# Mutations in a nanobody designed against a Geobacteraceae plasmid stabilization protein

The target was a plasmid stabilization protein from Geobacteraceae.

Target sequence: MNIRFLEPAQNELDDAFDWYEMEQSGLGHRFLAEIQSALKRITVFPDSCSVIAPGLRRCMTRKFPYILVYGVERDTVIVVAVAHMHRRPRYWQGR

Starting nanobody, numbered sequentially: QVQLQESGGGLVQAGGSLRLSCAASGNTDNLGLMGWYRQAPGKEREFVAAIRRSGKALYADSVKGRFTISRDNAKNTVYLQMNSLKPEDTAVYYCASLLFGYWGQGTQVTVSS

Predicted complex (target, then binder):
Amino acid sequence: MNIRFLEPAQNELDDAFDWYEMEQSGLGHRFLAEIQSALKRITVFPDSCSVIAPGLRRCMTRKFPYILVYGVERDTVIVVAVAHMHRRPRYWQGR
Amino acid sequence: QVQLQESGGGLVQAGGSLRLSCAASGNTDNLGLMGWYRQAPGKEREFVAAIRRSGKALYADSVKGRFTISRDNAKNTVYLQMNSLKPEDTAVYYCASLLFGYWGQGTQVTVSS
């Protein structure tokens, strides 16, 4: 399956990477590894994560307080948000 | 699929400069974070610098102030300007798409003392 990020989701990922890497060298890369692992699970098993709305699912990272919100269109996973758990619920609606 | 091709490596004396280039081709619409890594013989690959599509950059402490990462989104090309080179900078330098794990073949940089 192909993977595509909406621009706001890409910005959230990049912001998280920058924040973690500035906190400690290597920590941003560990965060990216967790995101990569979550994306791999989604592409192998696209229906395995919890449904949160029609056509949208969420997948939790295991070692970081982040959620991937995504939908599937044909052969593409579309990442709608890379959300910190402290963000307002469903703040990404309208994307 | 994305292909990354590095160029610009070579032999340079300590205190010198090199500019590396990384040309991306294929499906480049969703590259996102791009970066440079390096690997010296017998050592683990280490992070050098990363750059967003916006041009915002992040550097490893060991290169901050000496190296500058930049990108030309119209050319799908990322650059690494390396100044004040030290023998410790000797390594194979790799371009990468950080999230998706696309890697170039690497370009050798050798800094003689």
């Amino acid at each position: 399956m192909n993977i595509r990020f909406l621009e706001p989701a890409q910005n959230e990922l990049d912001d998280a990477f920058d924040w973690y890497e500035m906190e400690q060298s290597g920590l941003g890369h560990r965060f990216l590894a967790e995101i990569q692992s979550a994306l791999k699970r989604i592409t192998v098993f696209p229906d395995s994560c919890s449904v949160i709305a029609p056509g949208l699912r969420r997948c939790m990272t295991r070692k970081f307080p982040y959620i991937l919100v995504y939908g599937v269109e044909r052969d593409t996973v579309i990442v709608v948000a890379v959300a910190h758990m402290h963000r307002r619920p469903r703040y990404w609606q309208g994307r | 699929q994305v292909q990354l091709q590095e160029s610009g490596g070579g032999l340079v004396q300590a205190g010198g400069s090199l500019r590396l280039s990384c040309a991306a081709s294929g499906n480049t619409d969703n590259l996102g974070l791009m970066g440079w890594y390096r690997q010296a013989p017998g050592k683990e690959r280490e992070f050098v610098a990363a750059i967003r599509r916006s041009g915002k950059a992040l550097y490893a402490d060991s290169v901050k102030g000496r190296f500058t990462i930049s990108r030309d989104n119209a050319k799908n090309t990322v650059y690494l300007q390396m100044n004040s080179l030290k023998p410790e900078d000797t390594a194979v330098y790799y371009c990468a798409s950080l999230l998706f794990g696309y890697w170039g073949q690497g370009t050798q940089v050798t800094v003689s003392s």

All structures and changes in binding described here were computed, not measured.

## L33F and L58I

Binder Leu33 in CDR1 lay against target Asp14 and Phe17, and binder Leu58 in CDR2 against target Phe17 and Glu21. For predicted binding, L33F with L58I was strongly detrimental. The variant could not be placed reliably on the target. Both mutations kept hydrophobic side chains, so altered shape may have been responsible.

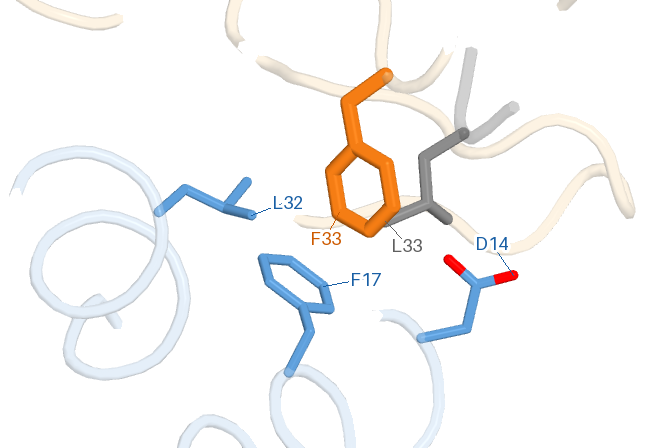
L33F near target Asp14, Phe17 and Leu32, with the old side chain gray, the new one orange and target residues blue. Throughout, dashed lines are the polar contacts of just the one model drawn; the text goes by what most predictions agree on, which may be fewer bonds.

## N30A and R53D

Binder Asn30 hydrogen-bonded to the backbone of target Ile3, while binder Arg53 grazed target Glu7 and Gln10. Modelling N30A with R53D suggested much poorer binding, and no dependable pose emerged. Losing the hydrogen bond or placing an acid near Glu7 could have contributed.

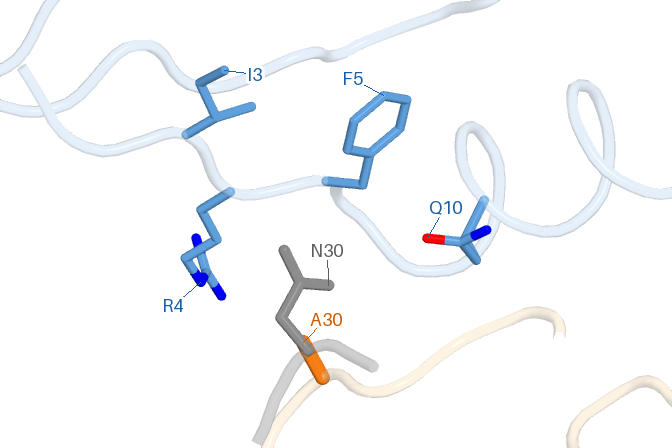
N30A beside target Ile3, Arg4, Phe5 and Gln10.

## G101E

Binder Gly101 in CDR3 had no stable contact with the target. G101E pushed predicted binding upward, and this variant became the parent sequence. The glutamate rested against target Gln36 and hydrogen-bonded to it, which probably outweighed a lost contact between binder Leu99 and target Leu13.

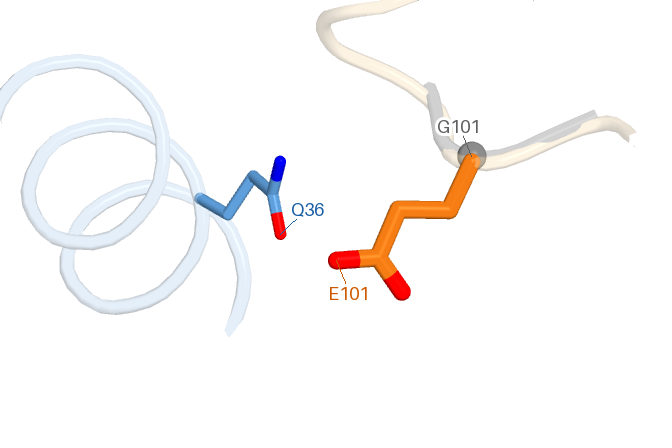
G101E beside target Gln36.

## L98W and L99N

Binder Leu98 contacted target Phe17 and Leu32, binder Leu99 contacted target Phe5 and Ile35, and both backbones hydrogen-bonded to target Gln36. Predicted binding by the L98W/L99N variant fell far behind that of the parent sequence. Its placement was uncertain; tryptophan may have been too bulky, or asparagine too polar for this hydrophobic surface.

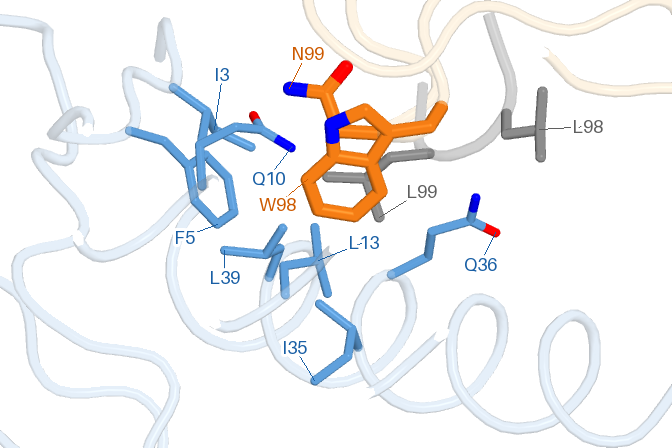
L98W and L99N among target residues including Phe5, Ile35 and Gln36.

## L33E and L58I

These mutations replaced the two binder leucines that shared target Phe17, with Leu33 also touching target Asp14 and Leu58 target Glu21. L33E with L58I was predicted to be highly detrimental. No convincing complex was obtained. A carboxylate beside Asp14 and Phe17 was plausibly unfavorable, although L58I could also have contributed.

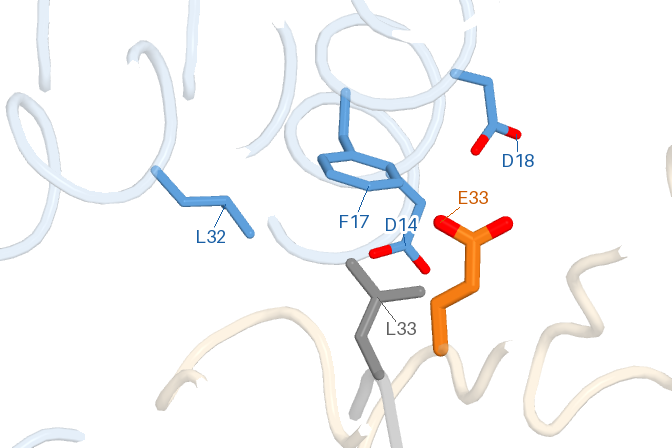
L33E near target Asp14, Phe17, Asp18 and Leu32.

## G32L

Binder Gly32 in CDR1 only brushed target Gln10. Evaluating G32L suggested much poorer binding in the model. The leucine reached target Phe5 and Gln10, but binder Leu33 lost contact with target Asp14, suggesting that the added side chain disturbed the loop's fit.

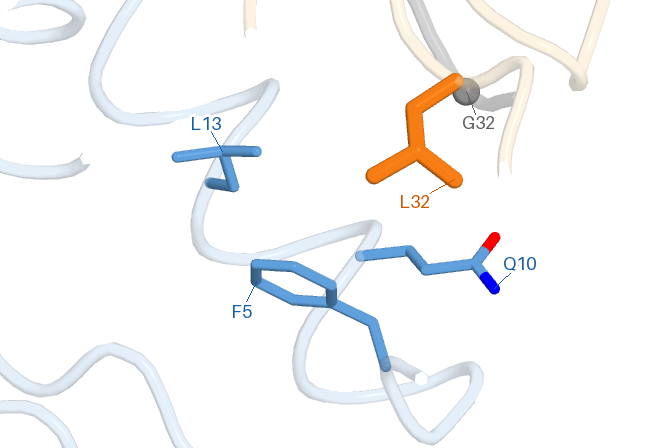
G32L near target Phe5, Gln10 and Leu13.

## A50D and L99I

Binder Ala50 lightly touched target Phe17; binder Leu99 met target Phe5 and Ile35 and bonded through its backbone to Gln36. Together, A50D and L99I drove predicted binding sharply downward.

Asp50 hydrogen-bonded to target His29, which lost its contacts with binder Tyr37. Ile99 touched target Phe5, Leu13 and Leu32 but lacked the Gln36 bond. These losses may have outweighed gains elsewhere, including a salt bridge from binder Arg53 to target Glu7.

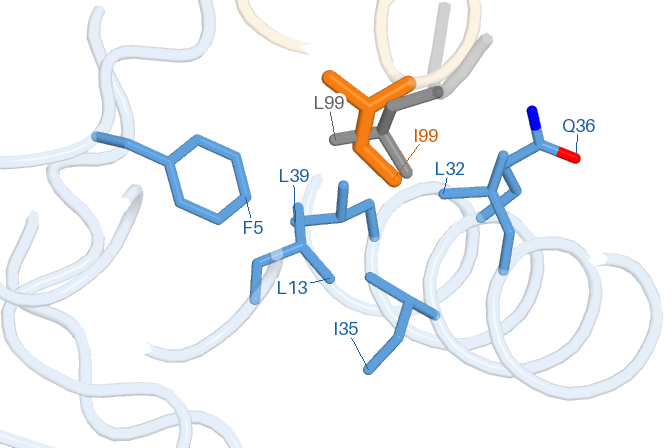
L99I among target Phe5, Leu13, Leu32, Ile35, Gln36 and Leu39.

## N30L and R52Q

In the parent sequence, binder Asn30 lay against target Arg4, while binder Arg52 contacted target Asp14 and formed salt bridges with Asp15 and Asp18. Predicted binding by the N30L/R52Q variant surpassed that of the parent, and both mutations were retained.

Leu30 scarcely reached target Ile3. Gln52 hydrogen-bonded to Asp15 and Asp18, and the backbone of binder Arg53 gained a bond to Asp14. A neutral amide apparently suited this acidic patch, though neither mutation was tested alone.

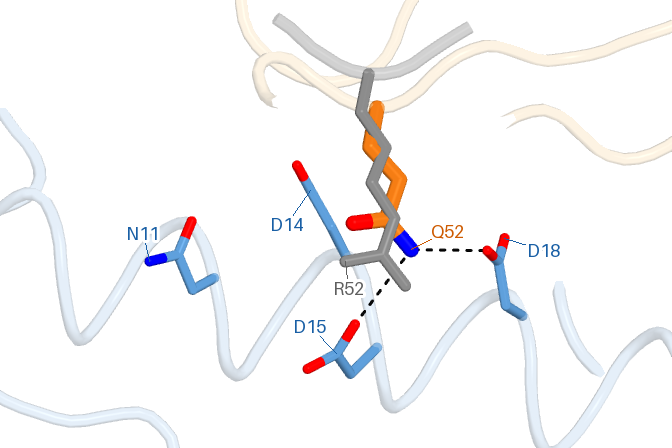
R52Q near target Asn11, Asp14, Asp15 and Asp18.

## L33A

Binder Leu33 still rested on target Asp14 and Phe17. For computed binding, L33A was severely detrimental, leaving no reliable pose. This single mutation suggested that the leucine provided important packing that a methyl group could not supply.

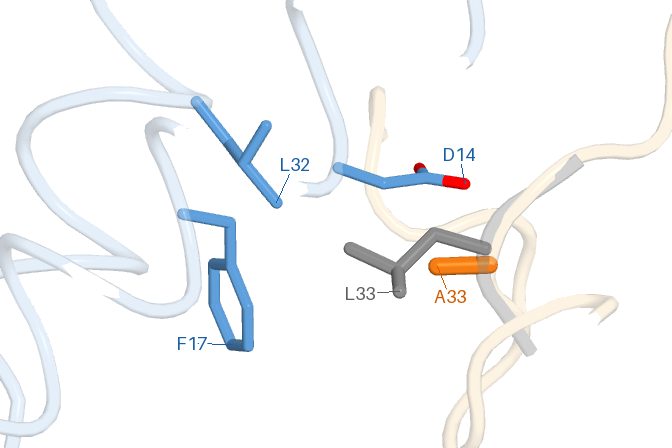
L33A near target Asp14, Phe17 and Leu32.

## Q52Y

Binder Gln52 lay against target Asp14 and Asp18 and hydrogen-bonded to Asp15 and Asp18. Modelling Q52Y suggested far poorer binding. The variant's position on the target was unresolved; a rigid aromatic ring may have fitted badly among the aspartates.

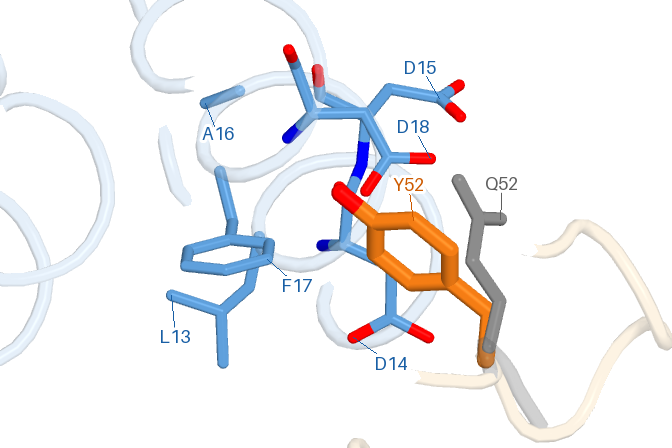
Q52Y laid onto the parent pose, near target Asp14, Asp15 and Asp18.

## G32F

Binder Gly32 made only marginal contact with target Gln10. G32F moved predicted binding downward. The ring met target Phe5 and Gln10, but binder Arg53 lost its backbone bond to target Asp14, among other shifts. As with leucine, the added contacts apparently failed to repay the cost of replacing glycine.

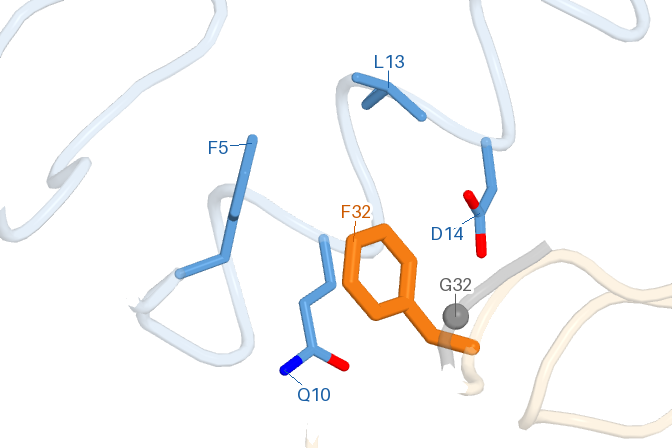
G32F near target Phe5, Gln10, Leu13 and Asp14.

## Q52R and K56G

Binder Gln52 engaged target Asp14, Asp15 and Asp18, whereas binder Lys56 only skimmed Asp18. Predicted binding by the Q52R/K56G variant trailed that of the parent sequence.

Arg52 restored the salt bridges, and Gly56 made no lasting contact. Target Asp14 lost its packing with binder Leu33 and its bond to binder Arg53. Those losses, or removal of the lysine's charge, may explain the decline.

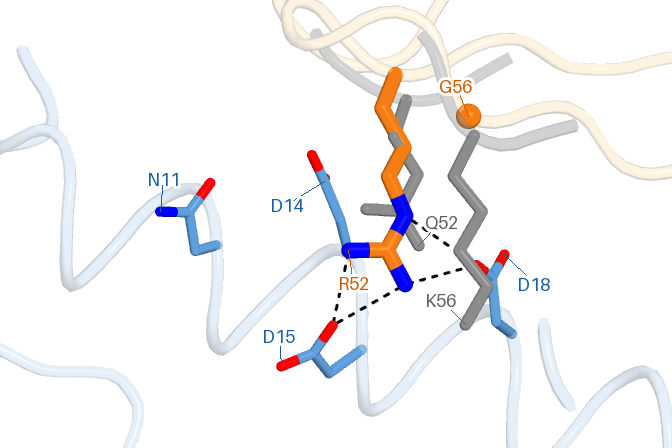
Q52R and K56G near target Asn11, Asp14, Asp15 and Asp18.

## Q52K

Binder Gln52, hydrogen-bonded to target Asp15 and Asp18, was next replaced with lysine. For predicted binding, Q52K was essentially neutral, and glutamine was kept. Lys52 formed salt bridges with both aspartates, so charge pairing appeared to offer no net advantage, perhaps because charged groups are costly to remove from water.

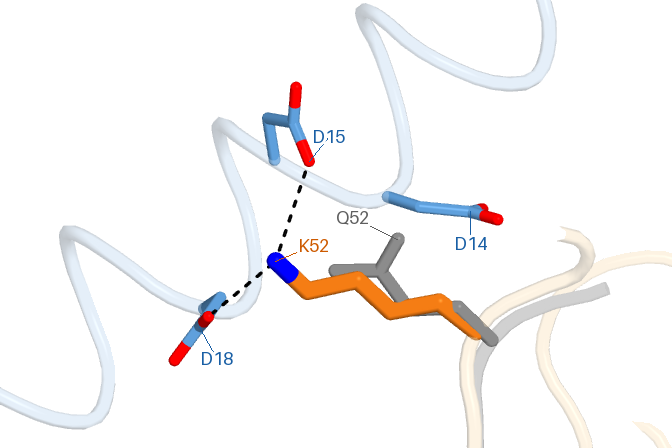
Q52K beside target Asp14, Asp15 and Asp18.

## L98I and L99F

Binder Leu98 touched target Phe17 and Leu32, while binder Leu99 touched target Phe5 and Ile35 and bonded to Gln36. Modelling L98I with L99F suggested better binding, and the variant became the parent sequence.

Ile98 made little contact. Phe99 kept the backbone bond and spread across target Phe5, Leu13, Leu32, Ile35, Gln36 and Leu39. Fuller occupation of this largely hydrophobic pocket was a plausible cause, although the two mutations were not separated.

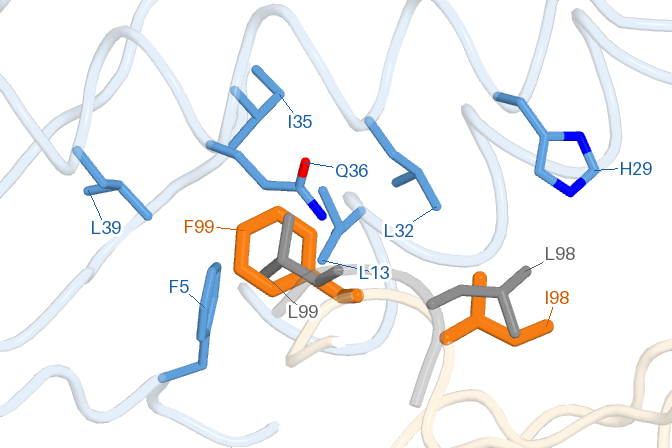
L99F and L98I among target residues including Phe5, Leu13, Leu32, Ile35 and Leu39.

## F99V and E101P

Binder Phe99 occupied that pocket, and binder Glu101 leaned on target Gln36. F99V with E101P pushed predicted binding steeply downward. Val99 kept the backbone bond but packed only against target Leu13, and Pro101 hardly reached Gln36. An underfilled pocket, a loop constrained by proline, or both may have been responsible.

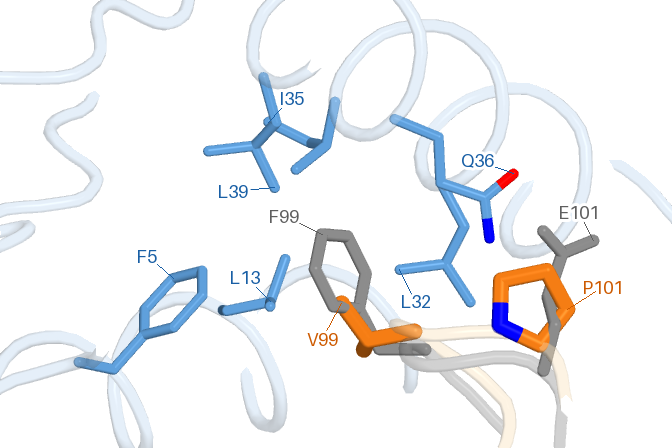
F99V and E101P among target residues including Phe5, Leu13 and Gln36.

## L58Q

Binder Leu58 now lay across target Asp18, Glu21 and Met22. Predicted binding by the L58Q variant fell short of that of the parent sequence. Gln58 hydrogen-bonded to Asp18 and still touched Glu21 but lost Met22, suggesting that nonpolar packing was worth more here than the added bond.

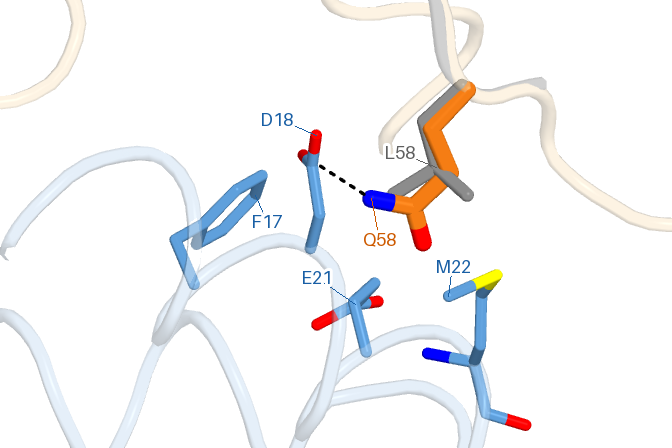
L58Q near target Phe17, Asp18, Glu21 and Met22.

## N30L, R52Q, L98I, L99F and G101E combined

The best design carried these five mutations. It was predicted to bind far better than the starting nanobody, and its interface was modelled with confidence.

Final sequence: QVQLQESGGGLVQAGGSLRLSCAASGNTDLLGLMGWYRQAPGKEREFVAAIQRSGKALYADSVKGRFTISRDNAKNTVYLQMNSLKPEDTAVYYCASIFFEYWGQGTQVTVSS

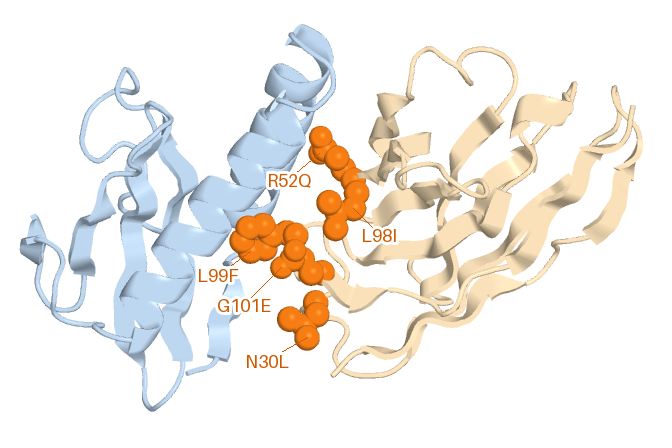
The whole final complex, with the target pale blue, the binder pale orange and side chains that differ from the start as orange spheres.

The predictions favored a binder with a large hydrophobic residue, Phe99, in the pocket lined by target Phe5, Leu13, Leu32, Ile35 and Leu39, its backbone bonded to target Gln36. Alongside it, binder Phe100 covered target Phe5, and glutamate was preferred to glycine at binder position 101, next to Gln36. Leucine was favored at binder position 33, against target Asp14 and Phe17, and at 58, against target Asp18, Glu21 and Met22. At binder position 52, a flexible hydrogen-bond donor, glutamine or lysine, suited the target's aspartates. Binder framework residues Tyr37 and Phe47 contacted target His29 but were never varied.

Within the binder, the predictions disfavored bulk at Gly32, shortening Leu33, tyrosine at 52 and glutamine at 58. Variants with polar or β-branched residues at 99 also fared poorly, although each carried a second mutation. New contacts did not guarantee better predicted binding, particularly when existing ones were lost.